# Reshaping a nanobody against a tetratricopeptide repeat protein

A glutamate near the end of the target chain stood out in this site, holding a binder lysine in a salt bridge while accepting a hydrogen bond from a binder tyrosine. It belonged to a tetratricopeptide repeat protein from Pseudomonadota, and the binder was a nanobody. Nobody measured binding here: every structure and every outcome came from a computed prediction.

The target sequence: ADGRGVRQDDAQAVQWYRKAVEQGYAEAQTNLGLMYADGRGVRQDDAQAVQWYRKAAEQGLAEAQFNLGLMYYNGQGVRQNLVIAKEWYGKACDNGLQQGCDAYRELNQAGN

The starting nanobody: EVQLVESGGGLVQAGGSLRLSCAASGFKAMYYDMYWYRQAPGKQRVVVASIVGLFYTRYSNSVKGRFTISRDNAKNTVYLQMNSLKPEDTAVYYCAREGRAGGRRTTHWGQGTQVTVSS

Co-folded model of the target and the binder:
Amino acid sequence: ADGRGVRQDDAQAVQWYRKAVEQGYAEAQTNLGLMYADGRGVRQDDAQAVQWYRKAAEQGLAEAQFNLGLMYYNGQGVRQNLVIAKEWYGKACDNGLQQGCDAYRELNQAGN
Amino acid sequence: EVQLVESGGGLVQAGGSLRLSCAASGFKAMYYDMYWYRQAPGKQRVVVASIVGLFYTRYSNSVKGRFTISRDNAKNTVYLQMNSLKPEDTAVYYCAREGRAGGRRTTHWGQGTQVTVSS
Repeated sequence: ADGRGVRQDDAQAVQWYRKAVEQGYAEAQTNLGLMYADGRGVRQDDAQAVQWYRKAAEQGLAEAQFNLGLMYYNGQGVRQNLVIAKEWYGKACDNGLQQGCDAYRELNQAGN
Repeated sequence: EVQLVESGGGLVQAGGSLRLSCAASGFKAMYYDMYWYRQAPGKQRVVVASIVGLFYTRYSNSVKGRFTISRDNAKNTVYLQMNSLKPEDTAVYYCAREGRAGGRRTTHWGQGTQVTVSS
């Protein structure tokens, strides 16, 4: 949805995503990760966000790969690791996300 | 050093529009969750819009459908497009970067920009 009625019921959105992730949908896994990262409809929890982003990232979803890279870049839910962040950004780049390419290049130029 | 500088506020008549800008320096905004807050006179600072991760945007009910948050990565700038403004939108608007590195929550604030909506 575009965020209208669904936004006013964050708990219902989380329940909807939980059902979809049981079917392995990477986009739903990414969205559930975002709900945990933002603390909407669930208690905020970076470790849970990482877990769900990883599942989607391993399925090749570029947005999830980028978001997982952000978690390593910032040390949120995992110990900070810029080399791992760069690797995930590179995978996002390979899967067509220009922001991943830009982030990879920036970390590479900074000596990572 | 991390800096956030808001601009674009001003006096506007009800029904009008403004676009706020938040120029970030010392970090890349696309790597962080970015928020717009507002604080009306005598009230607590509350979130009105956010970008979490790369693309996930959220809005408070009071501004949904009227405000749009966006980010220009090349300019390292976050925007808040405010349409159909109401006197109730009168507030100081703050840009914020949120972080949770190592389990510690930190928020970096800009100086704020005043928006005044006259009836």

Residues were numbered sequentially along each chain, not by an antibody scheme. That glutamate, target E106, bordered a helical surface formed by L70, Y73 and A103, which the binder's CDR1 loop covered. CDR2 reached target F66, L97 and L34, while CDR3 met target D46 and the backbone of G75. Each variant was made from the best design at that point, the parent sequence, and was compared with it.

## K28R/Y31F/G53A

Predicted affinity was higher with K28R/Y31F/G53A, which became the parent sequence. In CDR1, R28 preserved the salt bridge to target E106. Binder F31, lacking the hydroxyl, gave up the hydrogen bond to E106 but still lay against target L70, Y73 and A103, and now reached Y89. In CDR2, A53 added a glancing contact with target L34. Elsewhere, binder Y35 and V52 loosened from target D38, and binder Y56 gained a hydrogen bond to target R40. A better nonpolar fit may have helped, though no single mutation could be credited.

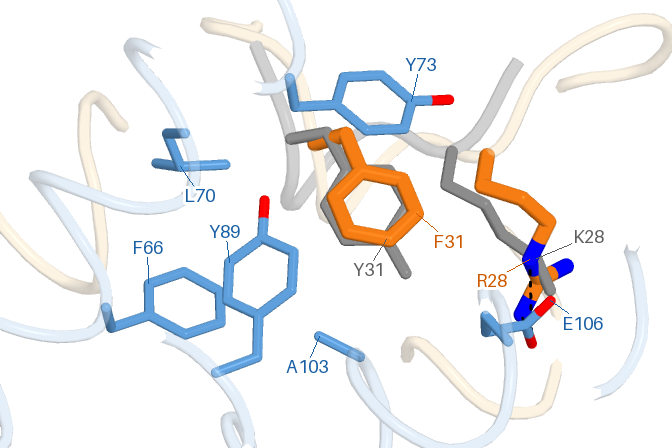
Y31F and K28R near target L70, Y73, Y89 and E106, with old side chains in gray, new ones in orange and target residues in blue. Each close-up shows one of several predicted models, with close polar atoms joined by dashes; the text goes by what most predictions agree on, which may be fewer bonds.

## M30L/E98L/R105K

The variant M30L/E98L/R105K had lower predicted affinity and was set aside. In CDR1, M30 had rested on target D102 and A103, and leucine extended that reach to F66 and Q99. Neither CDR3 position, 98 or 105, engaged the target consistently before or after. Meanwhile, binder L54 lost its contact with target E63 and its backbone hydrogen bond to target N67, so losses in CDR2 may have outweighed the gain.

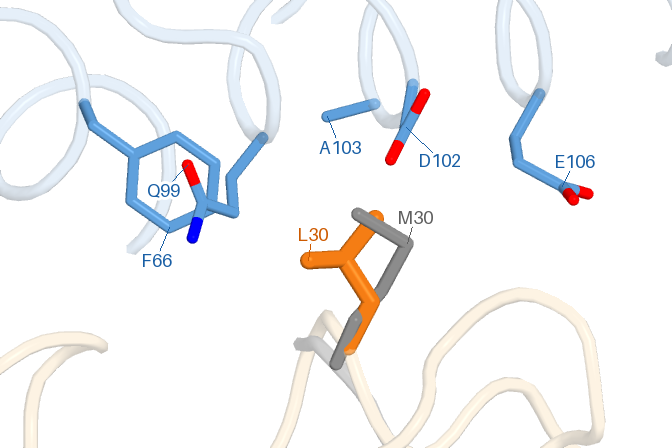
M30L beside target F66, Q99, D102 and A103.

## M30L

On its own, M30L gave much lower predicted affinity, and the parent sequence stood. The leucine again added target F66 and Q99, but binder F31 came away from target L70, binder Y32 from target Y73, and the backbone of binder L54 from target N67. In this background, a branched side chain replacing flexible methionine seemed to gain its contacts at its neighbors' expense.

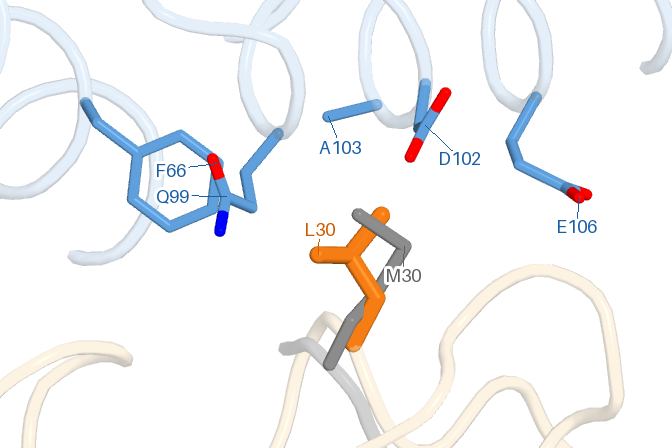
M30L with target F66, Q99, D102, A103 and E106.

## A29V/D33E/F55G

Predicted affinity fell sharply with A29V/D33E/F55G. In the parent sequence, CDR1 residues A29 and D33 had made no lasting contact, and F55 in CDR2 had only grazed target Q99. The variant could not be placed reliably on the target, so contacts offered no explanation. A glycine may have loosened CDR2, but the mutations were not separated here.

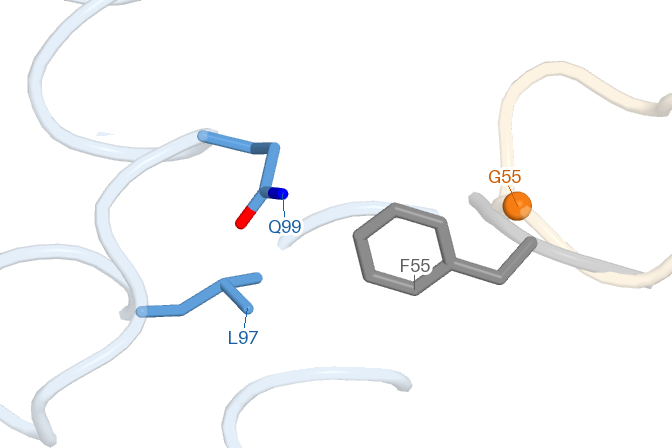
F55G near target L97 and Q99, with the variant superimposed on the parent's pose.

## M30L/G99S

Pairing M30L with G99S raised predicted affinity, and both were carried forward. Binder L30 again spanned target F66, Q99, D102 and A103. In CDR3, S99 brushed target N74 as well as Q76, and its neighbor R100 settled against target D46. Since M30L alone had done badly, the serine made the difference in this background. Its direct contacts were light, so it may have worked by steadying the loop, serine being less flexible than glycine.

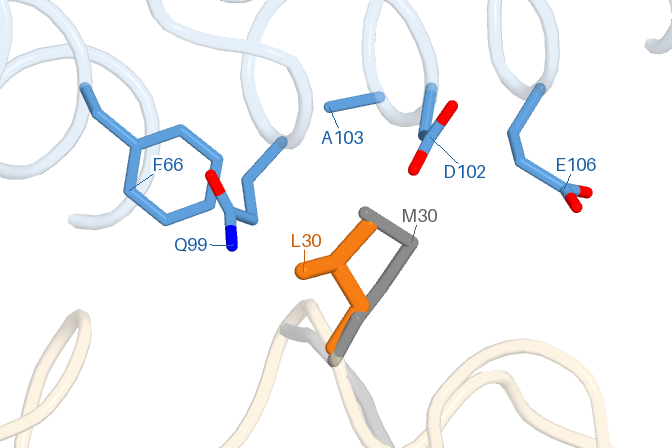
M30L among target F66, Q99, D102 and A103.

## F31I/Y32L/R100N

F31I/Y32L/R100N left predicted affinity far lower, with no dependable placement of the binder. In the parent sequence, the F31 and Y32 rings had both leaned on target Y73. Binder R100 had formed a salt bridge with target D46 and a hydrogen bond to the backbone of target A37. Removing the rings and the charge together plausibly weakened both CDR1 and CDR3, though each mutation's share remained unknown.

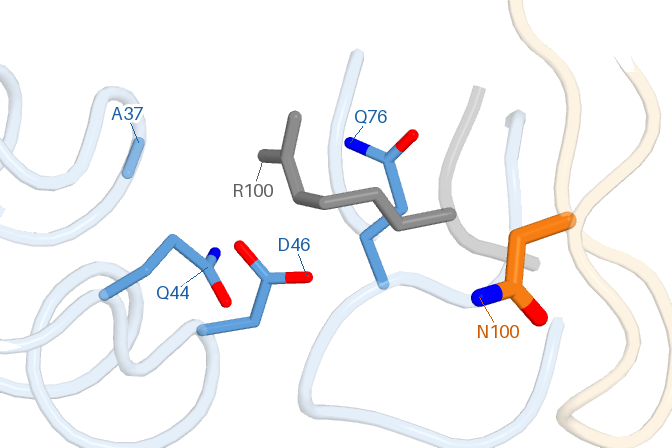
R100N near target A37, Q44, D46 and Q76, with the variant overlaid on the parent's pose.

## F31M/V52T/R58N

Much lower predicted affinity followed from F31M/V52T/R58N, and the nanobody moved on the target. Binder M31 reached target L107 but lost L70 and the backbone hydrogen bond to N74. In CDR2, T52 lost valine's light touch on target D38, and N58 hydrogen bonded to target R40 but could not replace arginine's salt bridge to D10. Binder L30 also left target F66, Q99 and D102, suggesting that the disturbance had spread beyond the mutated positions.

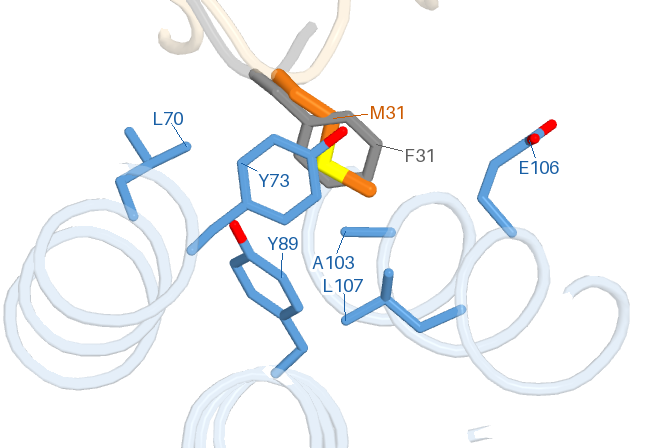
F31M with target L70, Y73, Y89, A103, E106 and L107.

## Y32S

The single mutation Y32S lowered predicted affinity greatly. This CDR1 tyrosine had lain against target Y73 and N74, whereas the short serine held on to neither. Binder F31 also slipped from target E106, and a new salt bridge from binder R100 to target D38 did not make up the loss. The ring probably both covered target surface and supported the residues around it.

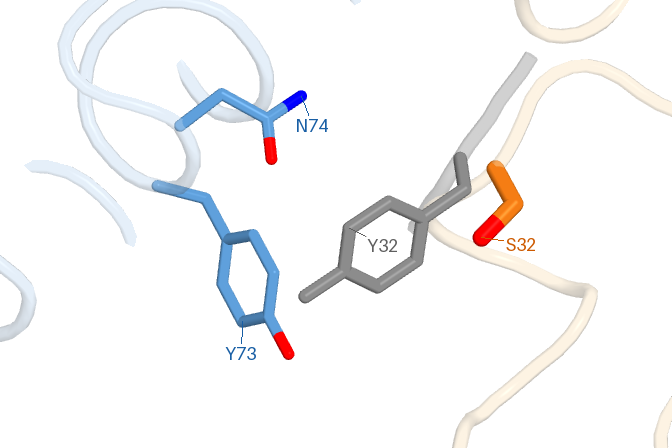
Y32S beside target Y73 and N74.

## L54W

With L54W, predicted affinity was far below that of the parent sequence. The CDR2 leucine had nestled among target E63, F66, L97 and Q99. Tryptophan, despite its size, retained only F66 and Q99, and over in CDR3, R100 lost its backbone hydrogen bond to target Q76. The broad, rigid indole apparently fitted this patch less well than a compact aliphatic group.

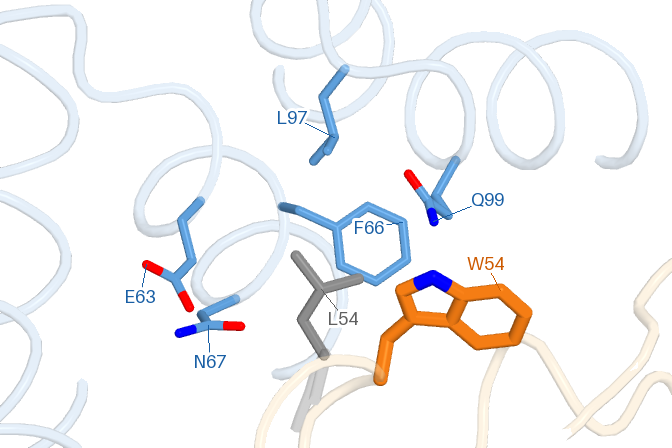
L54W among target E63, F66, N67, L97 and Q99.

## A29V

A29V gave higher predicted affinity and joined the parent sequence. Neither alanine nor valine at this CDR1 position was in regular contact with the target, so the interface did not explain the gain. Valine may have helped set the loop's shape. The result also suggested that A29V had not by itself caused the drop seen with A29V/D33E/F55G.

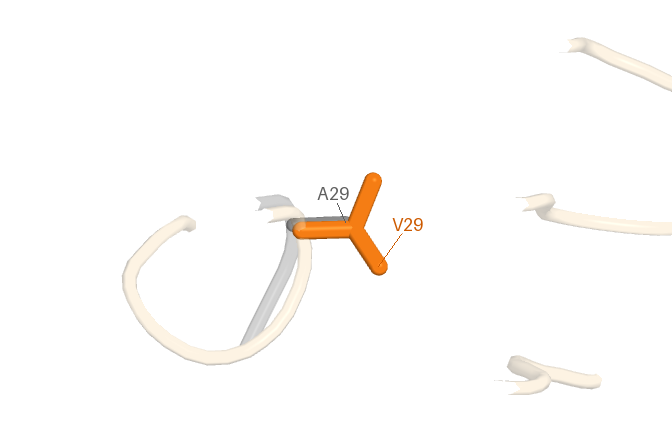
A29V, with no target residue near enough to be drawn.

## R100K

Predicted affinity went down with R100K. Lysine kept the positive charge in CDR3 and stayed against target Q76, but formed its salt bridge with target D38 instead of D46. The hydrogen bonds to target A37 and Q76 disappeared, as did backbone hydrogen bonds from binder F31 and L54. Charge alone seemed insufficient, perhaps because arginine's guanidinium can donate hydrogen bonds across a wider span.

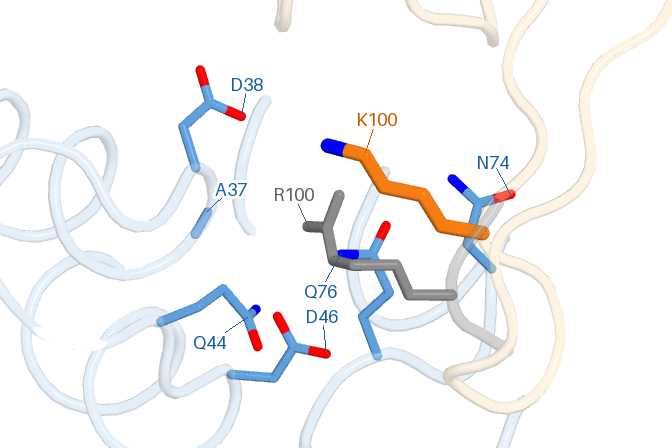
R100K with target A37, D38, D46 and Q76.

## R100L

For R100L, predicted affinity came out much lower. Leucine preserved the backbone hydrogen bond to target Q76, but had nothing to offer the carboxylate of target D46 or the carbonyl of A37. Nearby, binder G102 lost its backbone pairing with target G75. Taken with the lysine variant, this suggested that a positive charge did part of the work beside these aspartates and arginine's geometry did the rest.

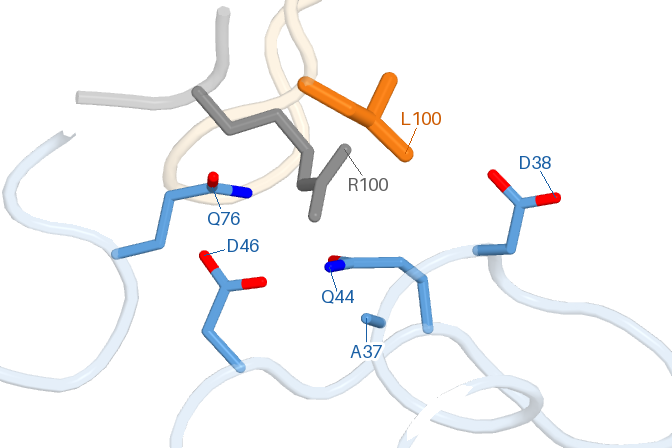
R100L near target A37, D38, Q44, D46 and Q76.

## F31N/R100K/A101E

The combination F31N/R100K/A101E brought a steep fall in predicted affinity, and its position on the target was left uncertain. Asparagine replaced the binder ring that had covered target L70, Y73 and Y89, and R100K had already proved unfavorable alone. Binder A101 had skimmed target N74, G75 and Q76, so glutamate there added negative charge to a loop that also faced aspartates. Any of these could have contributed.

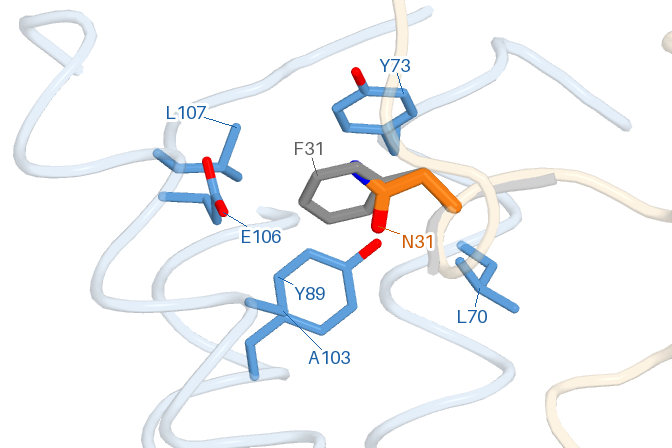
F31N near target L70, Y73, Y89 and A103, with the variant placed in the parent's pose.

## L54F/G102Y

L54F/G102Y had far lower predicted affinity than the parent sequence. Like tryptophan before it, binder F54 kept target F66 and Q99 but not E63 or L97, and the hydrogen bond to N67 went too. In CDR3, Y102 traded glycine's backbone bond with target G75 for a faint contact with target Q80. Binder R58 also lost its salt bridge to target D10. Either ring may have been too bulky for its place.

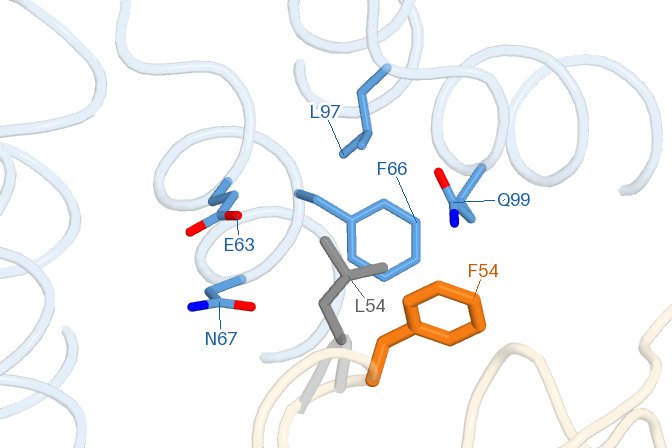
L54F beside target E63, F66, N67, L97 and Q99.

## L30F/R58E

Predicted affinity dropped a long way with L30F/R58E. Binder F30 met the same target residues as leucine had. At binder position 58, glutamate turned a like-charge approach to target R40 into a salt bridge, but gave up the one with target D10. Binder R28 and L54 also eased away from target E106 and E63, respectively. The D10 pairing may have been the more valuable, or the larger ring may have strained CDR1.

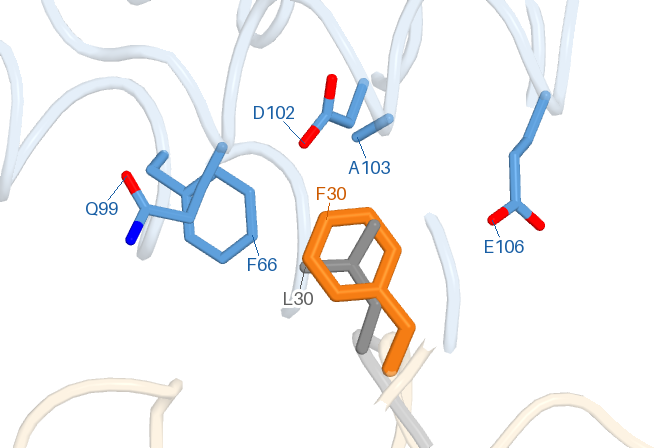
L30F with target F66, Q99, D102 and A103.

## A53P

A53P made predicted affinity much lower. The CDR2 alanine had sat lightly against target L34, N67 and L70. Proline pressed onto target F66 and L70, and the binder repositioned, with its L30 leaving target F66, Q99 and D102 for E106. Proline's ring and restricted backbone probably could not be accommodated in the parent's arrangement.

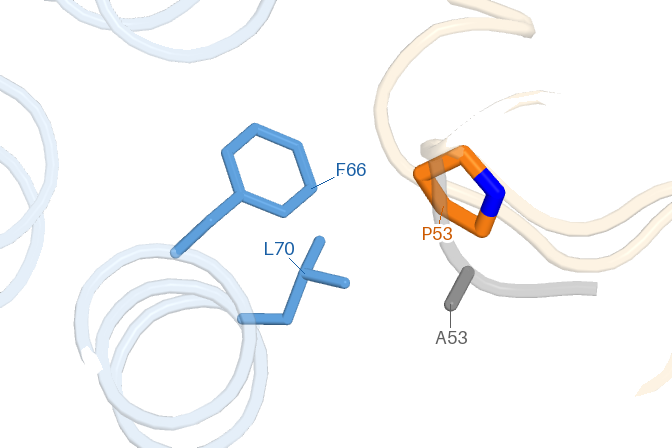
A53P beside target F66 and L70, with the parent binder superimposed on the variant's pose.

## L54A/F55G/R104E

The variant L54A/F55G/R104E showed a large loss of predicted affinity. Of leucine's target partners, binder A54 retained only F66. Binder position 55 remained marginal to the interface, and position 104 in CDR3 stayed out of it. The nanobody shifted, its F31 losing the hydrogen bond to target N74 and its Y32 leaving target Y73. Paring down CDR2 plausibly removed a support for CDR1, although the charge reversal could not be excluded.

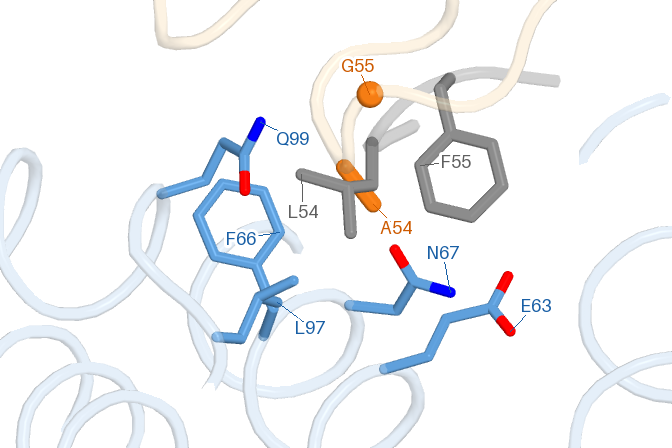
L54A and F55G near target E63, F66, L97 and Q99.

## V52T/R58S

With V52T/R58S, predicted affinity was lower. Neither new CDR2 side chain kept hold of the target, so the D10 salt bridge and the contacts with target R40 and D38 were gone. The binder moved, taking its L30 off target F66 and Q99. F31M/V52T/R58N had moved too, which hinted that binder R58 helped fix the orientation, but V52T was present both times.

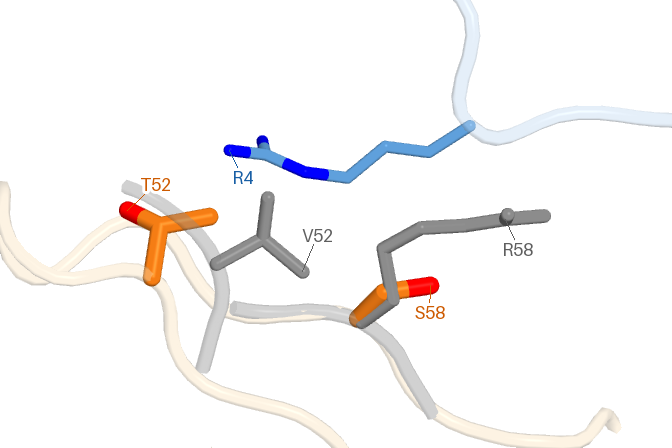
R58S and V52T with target R4, the parent binder overlaid on the variant's pose.

## F31Y/L54N

Predicted affinity was much lower for F31Y/L54N. Restoring tyrosine at binder position 31 recovered the hydrogen bond to target E106 and kept most of the ring's contacts, though not the backbone bond to target N74. Binder N54 held only target F66. A polar amide on this partly hydrophobic patch seemed the likelier cause, given the other variants at position 54, but it was not tested alone.

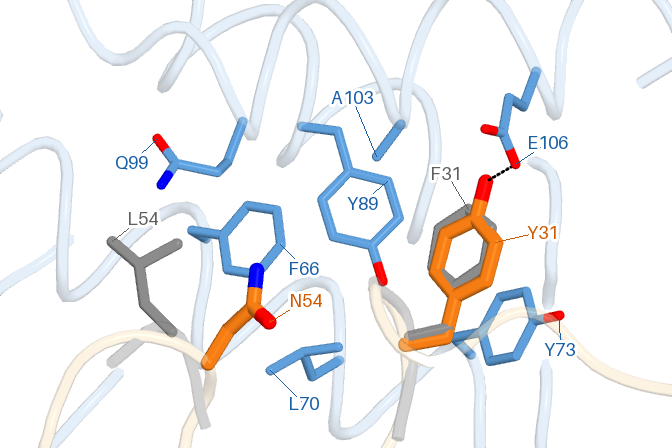
F31Y and L54N among target F66, L70, Y73, Y89, Q99 and E106.

## K28R/A29V/M30L/Y31F/G53A/G99S

The best design was the parent sequence established by A29V, carrying K28R/A29V/M30L/Y31F/G53A/G99S. Its predicted affinity was far higher than that of the starting nanobody, and its interface was modelled with confidence.

The final sequence: EVQLVESGGGLVQAGGSLRLSCAASGFRVLFYDMYWYRQAPGKQRVVVASIVALFYTRYSNSVKGRFTISRDNAKNTVYLQMNSLKPEDTAVYYCARESRAGGRRTTHWGQGTQVTVSS

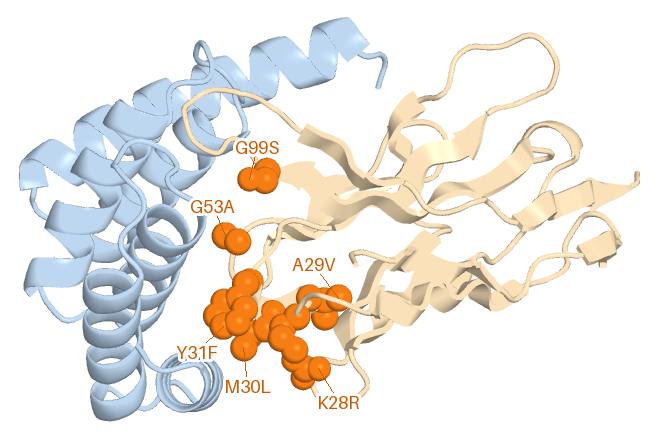
The whole final complex, with the target in pale blue, the binder in pale orange and side chains that differ from the start as orange spheres.

In CDR1, the predictions favored aromatic rings at positions 31 and 32, with phenylalanine over target L70, Y73, Y89 and A103, and tyrosine against target Y73. Beside them, a positive residue at binder position 28 paired with target E106. Binder L30 reached target F66 and Q99 but paid off only alongside S99, and valine was preferred at binder position 29 without any steady contact of its own.

In CDR2, they favored a small residue at position 53 and leucine at 54, fitted among target E63, F66, L97 and Q99. Keeping binder R58 opposite target D10 was also favored, although it was never mutated alone. In CDR3, the preference was for arginine at position 100, linking target D46 and the A37 backbone, with glycine retained at 102 against target G75.

The changes to avoid, by these predictions, were proline at binder position 53, serine at 32, tryptophan at 54, and lysine or leucine at 100. Variants with a nonaromatic residue at 31, or with phenylalanine, alanine or asparagine at 54, also fared poorly, though always in company with other mutations. Overall, the predictions favored modest changes around the binder's CDR1 rings, L54 and R100 that left those side chains seated on the target.